An exposed strand edge poses a mixed chemical problem: its backbone offers hydrogen bonds, while the aromatic and charged side chains around it need partners of their own. The site here, on an integrase DNA-binding domain-containing protein from Paracoccaceae, combines such an edge with an arginine-rich loop.

Target sequence: MPKLTKRTIDATEPQVVEFFIWDESIPGFGVRVMPSGRKSFVVQYRAGRRPRRMSLGPSTVLTCDQARTRC

Starting minibinder, 92 residues: GSYEDDDNYYWYRIAVNSNGYVYVRVYRQPKDGSGGLEYVMAEIYPSPDQAADTYVRLAEGSPERWRRRIEAVREHEPALAEVYERMLERAQ

The predicted pose of the binder on its target:
Amino acid sequence: MPKLTKRTIDATEPQVVEFFIWDESIPGFGVRVMPSGRKSFVVQYRAGRRPRRMSLGPSTVLTCDQARTRC
Amino acid sequence: GSYEDDDNYYWYRIAVNSNGYVYVRVYRQPKDGSGGLEYVMAEIYPSPDQAADTYVRLAEGSPERWRRRIEAVREHEPALAEVYERMLERAQ
Repeated sequence: MPKLTKRTIDATEPQVVEFFIWDESIPGFGVRVMPSGRKSFVVQYRAGRRPRRMSLGPSTVLTCDQARTRC
Repeated sequence: GSYEDDDNYYWYRIAVNSNGYVYVRVYRQPKDGSGGLEYVMAEIYPSPDQAADTYVRLAEGSPERWRRRIEAVREHEPALAEVYERMLERAQ
């Protein structure tokens, strides 16, 4: 479910591998979900052929709106 | 599809659900033979365009291969064909 809100992020369950959910509104904005259940906001940007992904901070520290502002 | 870095080979598999969300599963294998093929990551994109933005630049595929893929899946998986169509558009 790619609409990133507090509700959708909190309801997201971890999987056996890390996974990224990319936001429908802000290109490159997303959430990384670790197998441990830890979640952090990320920004993806282009650096050559490979995308680069930088952590904006844990979802337990930032709200979705705060994370979006830092994109 | 596939791509690589200095240390590993990577393969990706694309699927699209009924809502148009694009799922990509990524597998990795070390080039030095230290391990086998391993599922390592997944991604969920809200649209074919966003998935294509990422995977056109990683892919070592050619427009010919993507055209063949589109033809192979268009009838039964039109949403998946759309992802490859978006990739093809970006490669030209």

All structures and effects on binding are computed estimates, and none has been tested by experiment. Each step mutates the current lead, which at first is the starting design.

## Step 1: Positions 21 and 43

What follows from mutating tyrosine 21 to glutamine and glutamate 43 to tryptophan?

Result: The design is far less likely to bind, by the model, and is discarded. In the lead, Tyr21 rests against target Met1 and Pro2, while Glu43 hydrogen-bonds to target Trp22 and forms a salt bridge with Arg53. The variant has no reliable placement, and either loss could be responsible.

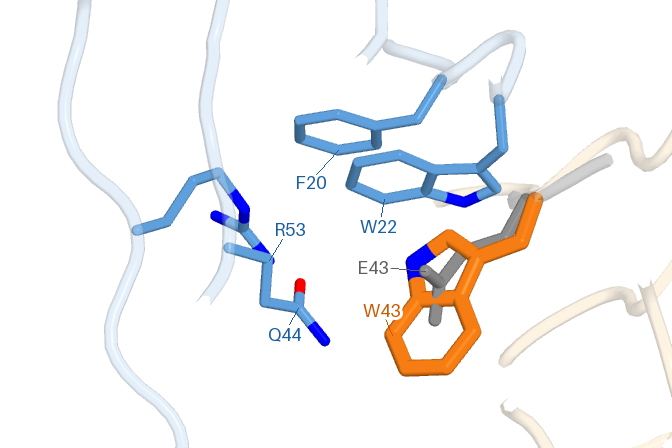
Glutamate 43 to tryptophan, with the old side chain in gray, the new in orange, and target Phe20, Trp22, Gln44 and Arg53 in blue. Each close-up shows one of several predicted models, with close polar atoms joined by dashes; the description keeps to bonds found in a majority of the models.

## Step 2: Positions 40 and 57

How do valine 40 to isoleucine and arginine 57 to tyrosine fare?

Result: The modelled interface improves, and this becomes the current lead. Binder Arg57 sits near the like-charged target Arg46, whereas tyrosine lies against target Arg49, Arg50 and Pro51, plausibly trading repulsion for packing. Binder Tyr3 also reaches target Arg50 and binder Glu60 pairs with Arg49, although binder Asp5 loses its salt bridge and Glu43 its hydrogen bond. Position 40 only grazes the target either way, but the mutations are not tested separately.

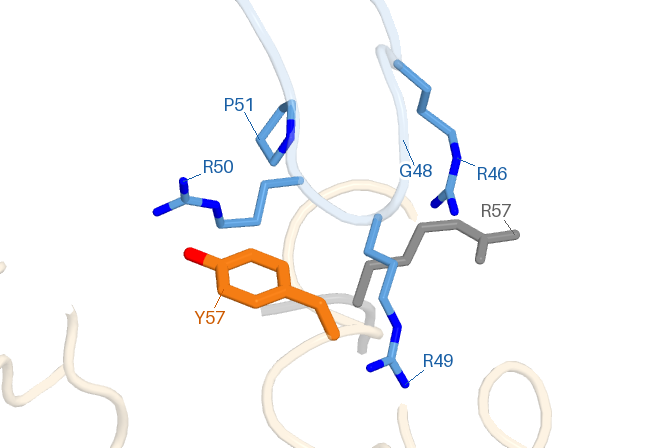
Arginine 57 to tyrosine beside target Arg46, Arg49, Arg50 and Pro51.

## Step 3: Positions 54 and 72

What about threonine 54 to alanine with alanine 72 to leucine?

Result: The modelled interface holds about level, and the lead stays. Alanine gives up the threonine's hydrogen bond to target Gln44 and most of its contact with Pro51. New hydrogen bonds, including one from binder Tyr45 to Gln44, may compensate. Position 72 has no lasting contact with the target.

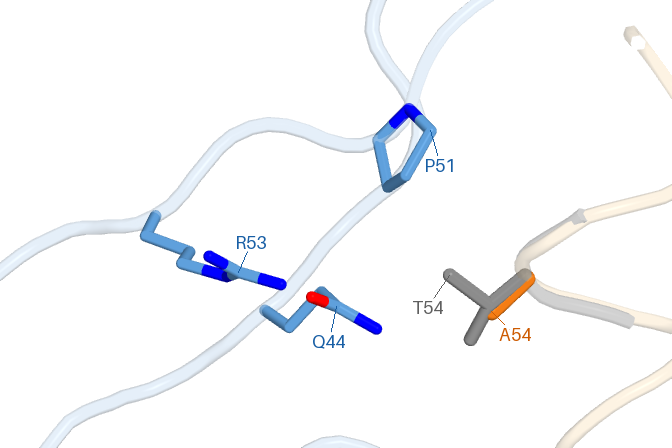
Threonine 54 to alanine near target Gln44, Pro51 and Arg53.

## Step 4: Positions 42 and 46

What comes of alanine 42 to arginine and proline 46 to phenylalanine?

Result: The modelled interface deteriorates sharply. Binder Arg42 keeps the backbone hydrogen bonds to target Glu18 and Phe20, while Phe46 exchanges the proline's contact with target Trp22 for Ile21. Losing a rigid loop residue may be costly, as may added bulk on the paired strand.

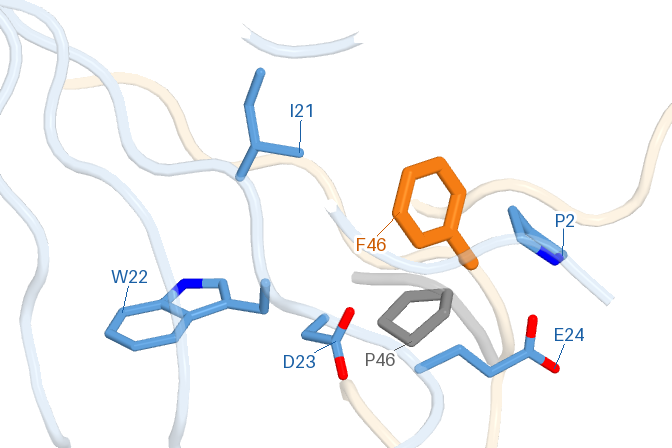
Proline 46 to phenylalanine among target Pro2, Ile21, Trp22 and Glu24.

## Step 5: Positions 40 and 42

How does the lead respond to isoleucine 40 to valine and alanine 42 to proline?

Result: By the model, binding is much less likely, and no dependable bound arrangement emerges. Proline lacks the amide hydrogen that binder Ala42 uses in pairing with the target backbone at Glu18 and Phe20. That is the probable cause, since valine merely restores a peripheral starting residue.

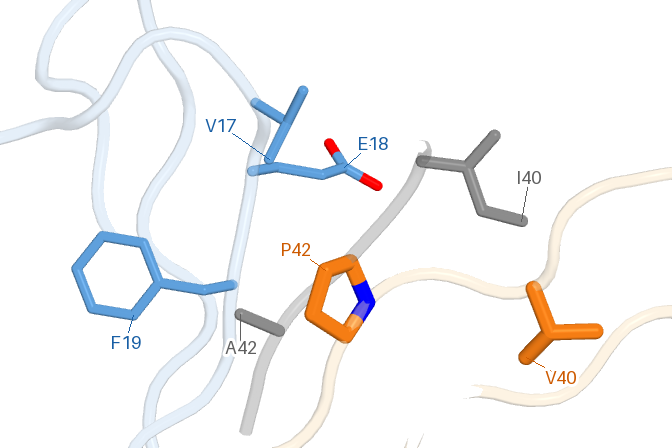
Alanine 42 to proline and isoleucine 40 to valine opposite target Val17, Glu18 and Phe19.

## Step 6: Positions 39 and 57

What happens with tyrosine 39 to phenylalanine and tyrosine 57 to leucine?

Result: The modelled interface deteriorates. Either ring at position 39 covers target Val17. Leucine keeps contact with target Arg49 and Arg50 but misses Pro51, and binder Tyr3 leaves Arg50, suggesting that a flat ring at 57 suits this patch better.

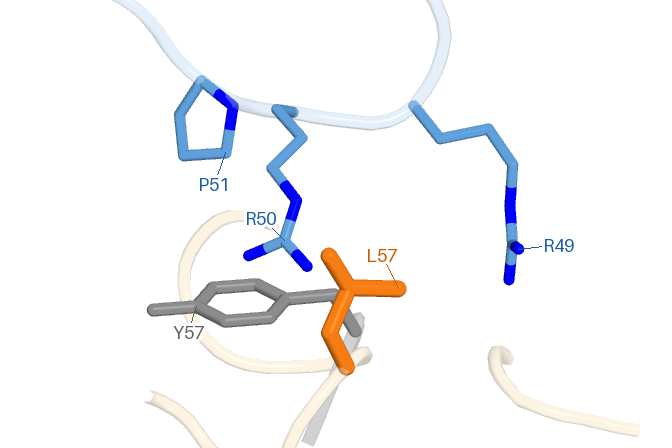
Tyrosine 57 to leucine against target Arg49, Arg50 and Pro51.

## Step 7: Positions 2 and 50

Where do serine 2 to tyrosine and glutamine 50 to arginine take the design?

Result: It is less likely to bind, by the model. Position 2 makes no steady contact. The new arginine retains glutamine's hydrogen bond to the backbone of target Asp23 and also reaches Glu24 and Pro27. However, binder Tyr3 and Tyr57 both lose target Arg50, and Tyr57 loses Pro51, which may outweigh the gain.

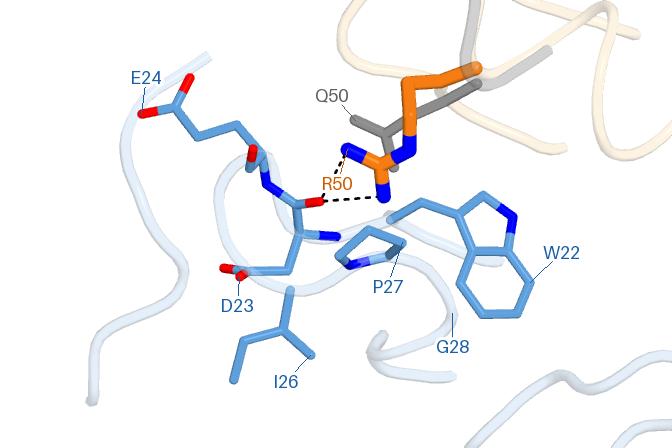
Glutamine 50 to arginine near target Asp23, Glu24 and Pro27.

## Step 8: Positions 21 and 42

What is the effect of tyrosine 21 to arginine plus alanine 42 to isoleucine?

Result: The modelled interface deteriorates greatly. Arginine loses the tyrosine's contact with target Pro2 and its hydrogen bond to the Met1 backbone. Isoleucine preserves strand pairing and adds contact with target Val17 and Phe19, while binder Glu43 leaves Phe20. The missing ring, crowding at 42, or both may be responsible.

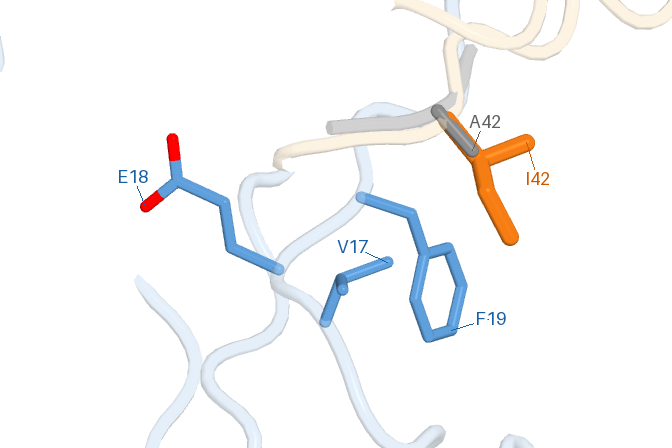
Alanine 42 to isoleucine beside target Val17, Glu18 and Phe19.

## Step 9: Positions 39 and 50

How do tyrosine 39 to phenylalanine and glutamine 50 to tyrosine compare with the lead?

Result: Binding becomes less likely, by the model. Binder Phe39 still meets target Val17. Tyr50 leans on target Trp22 and hydrogen-bonds to the backbone of Gly28 instead of Asp23. The Asp23 bond may be the more useful, though a cost from Phe39 cannot be excluded.

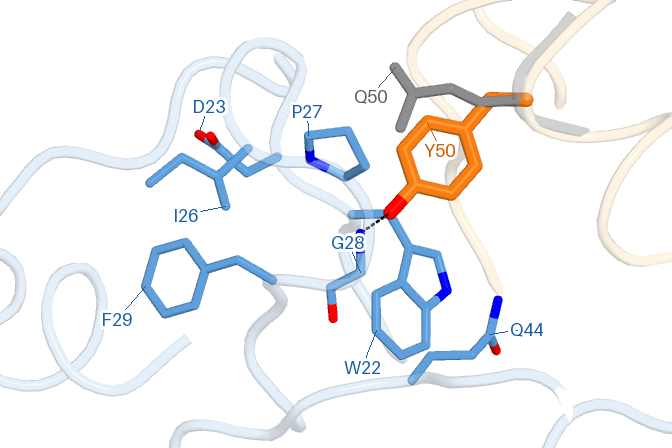
Glutamine 50 to tyrosine with target Trp22, Asp23 and Gly28.

## Step 10: Positions 21 and 50

What do tyrosine 21 to isoleucine and glutamine 50 to leucine bring?

Result: The modelled interface deteriorates. Neither new side chain can hydrogen-bond, so the links to the target backbone at Met1 and Asp23 disappear. Binder Ile21 also falls short of target Pro2. Any of these losses could contribute.

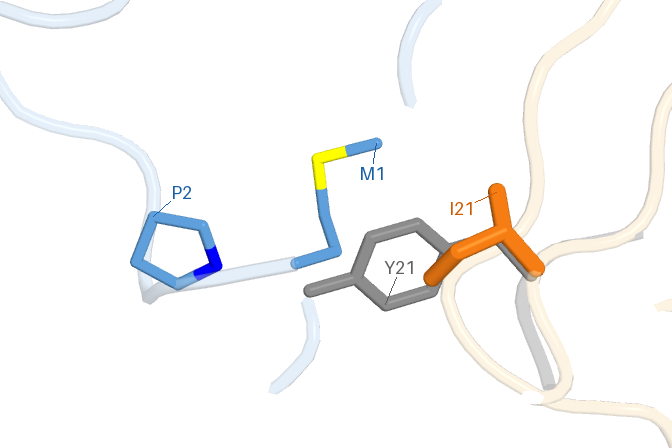
Tyrosine 21 to isoleucine next to target Met1 and Pro2.

## Step 11: Positions 46 and 57

What if the mutations are proline 46 to arginine and tyrosine 57 to histidine?

Result: The variant is far less likely to bind, by the model. In the lead, Pro46 nestles among target Pro2, Trp22 and Glu24, and Tyr57 covers the arginine-rich loop. Disturbing both patches may be too much, but the variant cannot be placed with confidence, so its contacts are unknown.

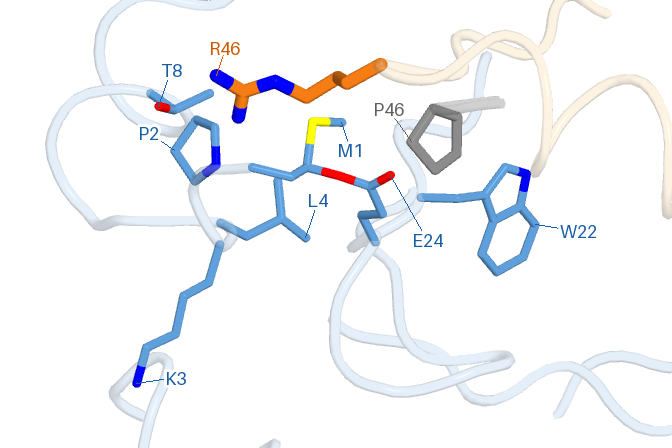
Proline 46 to arginine amid target Pro2, Trp22 and Glu24.

## Step 12: Positions 3 and 53

How do tyrosine 3 to phenylalanine and aspartate 53 to tyrosine play out?

Result: The modelled interface deteriorates severely. Binder Asp53 only brushes target Arg46, whereas tyrosine spreads over the arginine-rich loop and hydrogen-bonds to its backbone. Meanwhile, binder Phe3 loses target Arg50, Tyr57 loses Arg50 and Pro51, and Glu60 loses its salt bridge. The new ring may displace more valuable interactions.

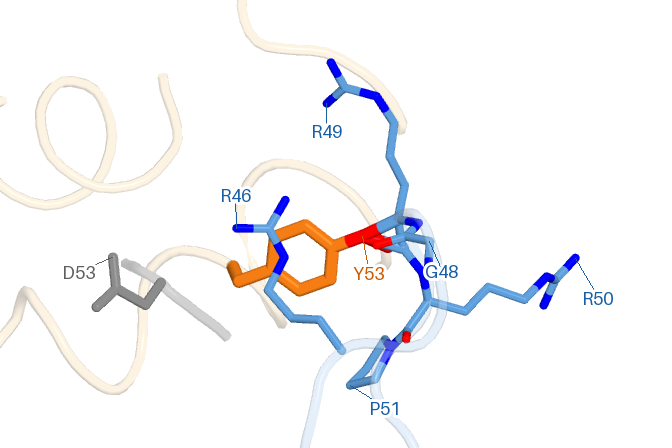
Aspartate 53 to tyrosine at target Arg46, Gly48, Arg49, Arg50 and Pro51.

## Step 13: Positions 45 and 57

What changes with tyrosine 45 to phenylalanine and tyrosine 57 to phenylalanine?

Result: The design is about as likely to bind, by the model, and neither mutation is kept. Binder Phe45 still meets target Trp22, and Phe57 still covers target Arg49, Arg50 and Pro51. The rings appear to matter more than their hydroxyls.

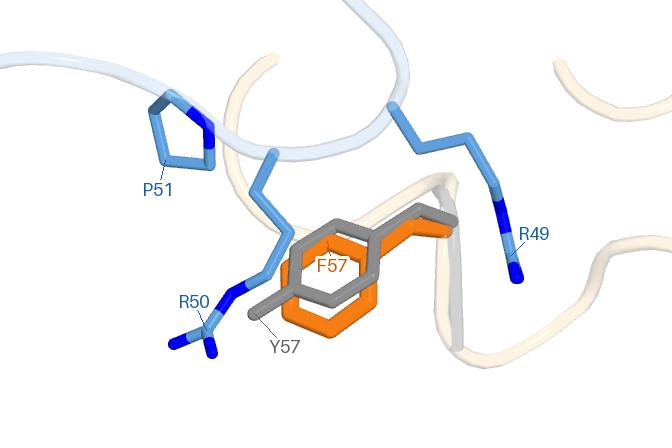
Tyrosine 57 to phenylalanine beside target Arg49, Arg50 and Pro51.

## Step 14: Positions 41 and 45

What follows methionine 41 to arginine with tyrosine 45 to valine?

Result: The modelled interface deteriorates. Like methionine, arginine lies along target Glu18 and Phe20, but it brings positive charge near target Arg53. Valine scarcely reaches target Trp22. Repulsion and lost aromatic contact are both plausible causes.

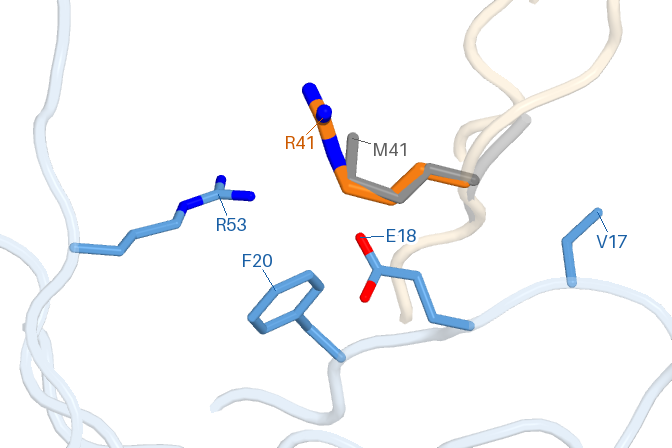
Methionine 41 to arginine near target Glu18, Phe20 and Arg53.

## Step 15: Positions 21 and 42

How does the design take tyrosine 21 to tryptophan and alanine 42 to serine?

Result: Predicted binding is essentially unchanged, so the lead stays. Tryptophan covers target Met1 and Pro2, though without tyrosine's hydrogen bond, and serine maintains the strand pairing. A ring at 21 and a small residue at 42 seem sufficient.

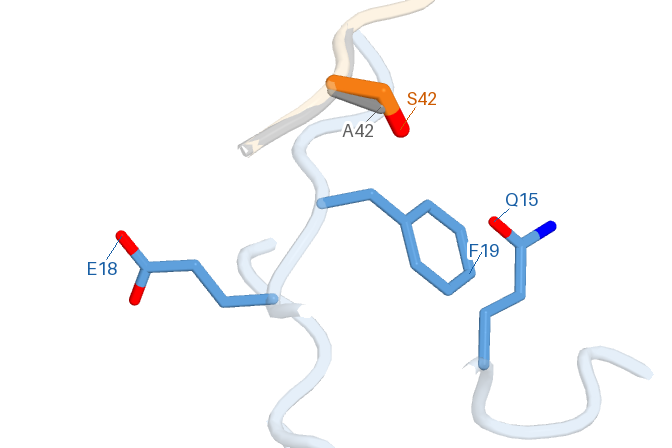
Alanine 42 to serine with target Gln15, Glu18 and Phe19.

## Step 16: Positions 43 and 45

What comes of glutamate 43 to aspartate and tyrosine 45 to phenylalanine?

Result: The design is more likely to bind, by the model, and becomes the current lead. Aspartate keeps the salt bridge to target Arg53 and trades contact with Phe20 for a hydrogen bond to Trp22. Binder Phe45 stays against Trp22, and binder Ile44 gains target Phe19. The shorter acid may fit better, since Phe45 belongs to a neutral pair in step 13, but neither mutation is tested alone.

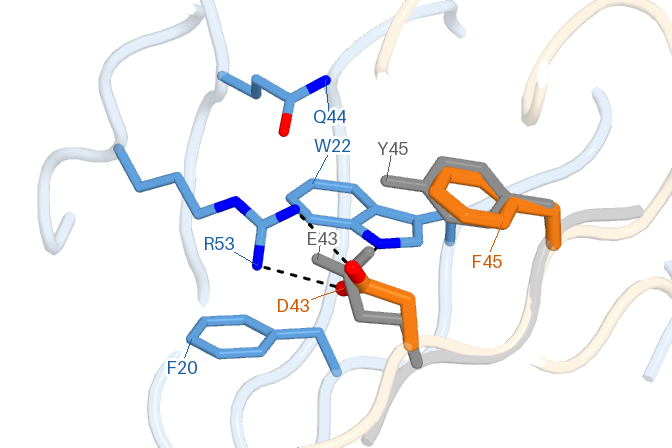
Glutamate 43 to aspartate and tyrosine 45 to phenylalanine facing target Phe20, Trp22, Gln44 and Arg53.

## Step 17: Positions 21 and 54

What about tyrosine 21 to leucine with threonine 54 to tryptophan?

Result: The modelled interface deteriorates. Leucine hardly reaches target Met1 and loses the hydrogen bond there. Tryptophan replaces threonine's hydrogen bond to target Gln44 with packing against the target's Gln44, Tyr45 and Pro51. Binder Tyr3 and Tyr57 lose target Arg50, perhaps because of that bulk.

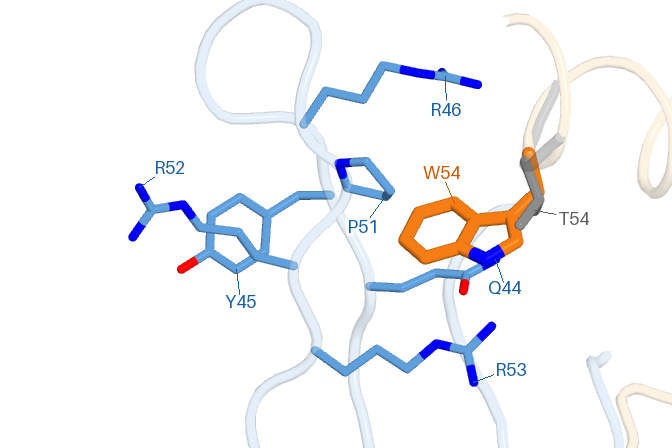
Threonine 54 to tryptophan among target Gln44, Tyr45 and Pro51.

## What does this target want from a binder?

The best design comes from step 16 and is far more likely to bind than the start, by the model. It carries valine 40 to isoleucine, glutamate 43 to aspartate, tyrosine 45 to phenylalanine and arginine 57 to tyrosine.

Final sequence: GSYEDDDNYYWYRIAVNSNGYVYVRVYRQPKDGSGGLEYIMADIFPSPDQAADTYVYLAEGSPERWRRRIEAVREHEPALAEVYERMLERAQ

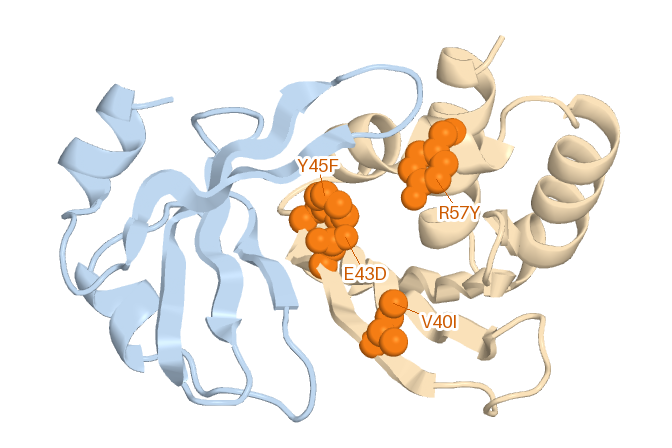
The final complex, with the target pale blue, the binder pale orange, and side chains that differ from the start as orange spheres.

The predictions favor a binder strand whose positions 42 and 44 pair with the target backbone at Glu18, Phe20 and Trp22. Along it, they prefer a small residue at 42, aspartate at 43 for target Trp22 and Arg53, and an aromatic ring at 45, followed by proline. Around this core, they favor rings at 21 for the target's amino terminus and at 57 for its arginine-rich loop, with glutamine at 50 for the backbone of target Asp23.

Although paired mutations leave individual blame uncertain, the predictions argue against proline or bulk at 42, positive charge near the target's arginines, and large residues at 50, 53 or 54, whose new contacts tend to come at the expense of existing ones.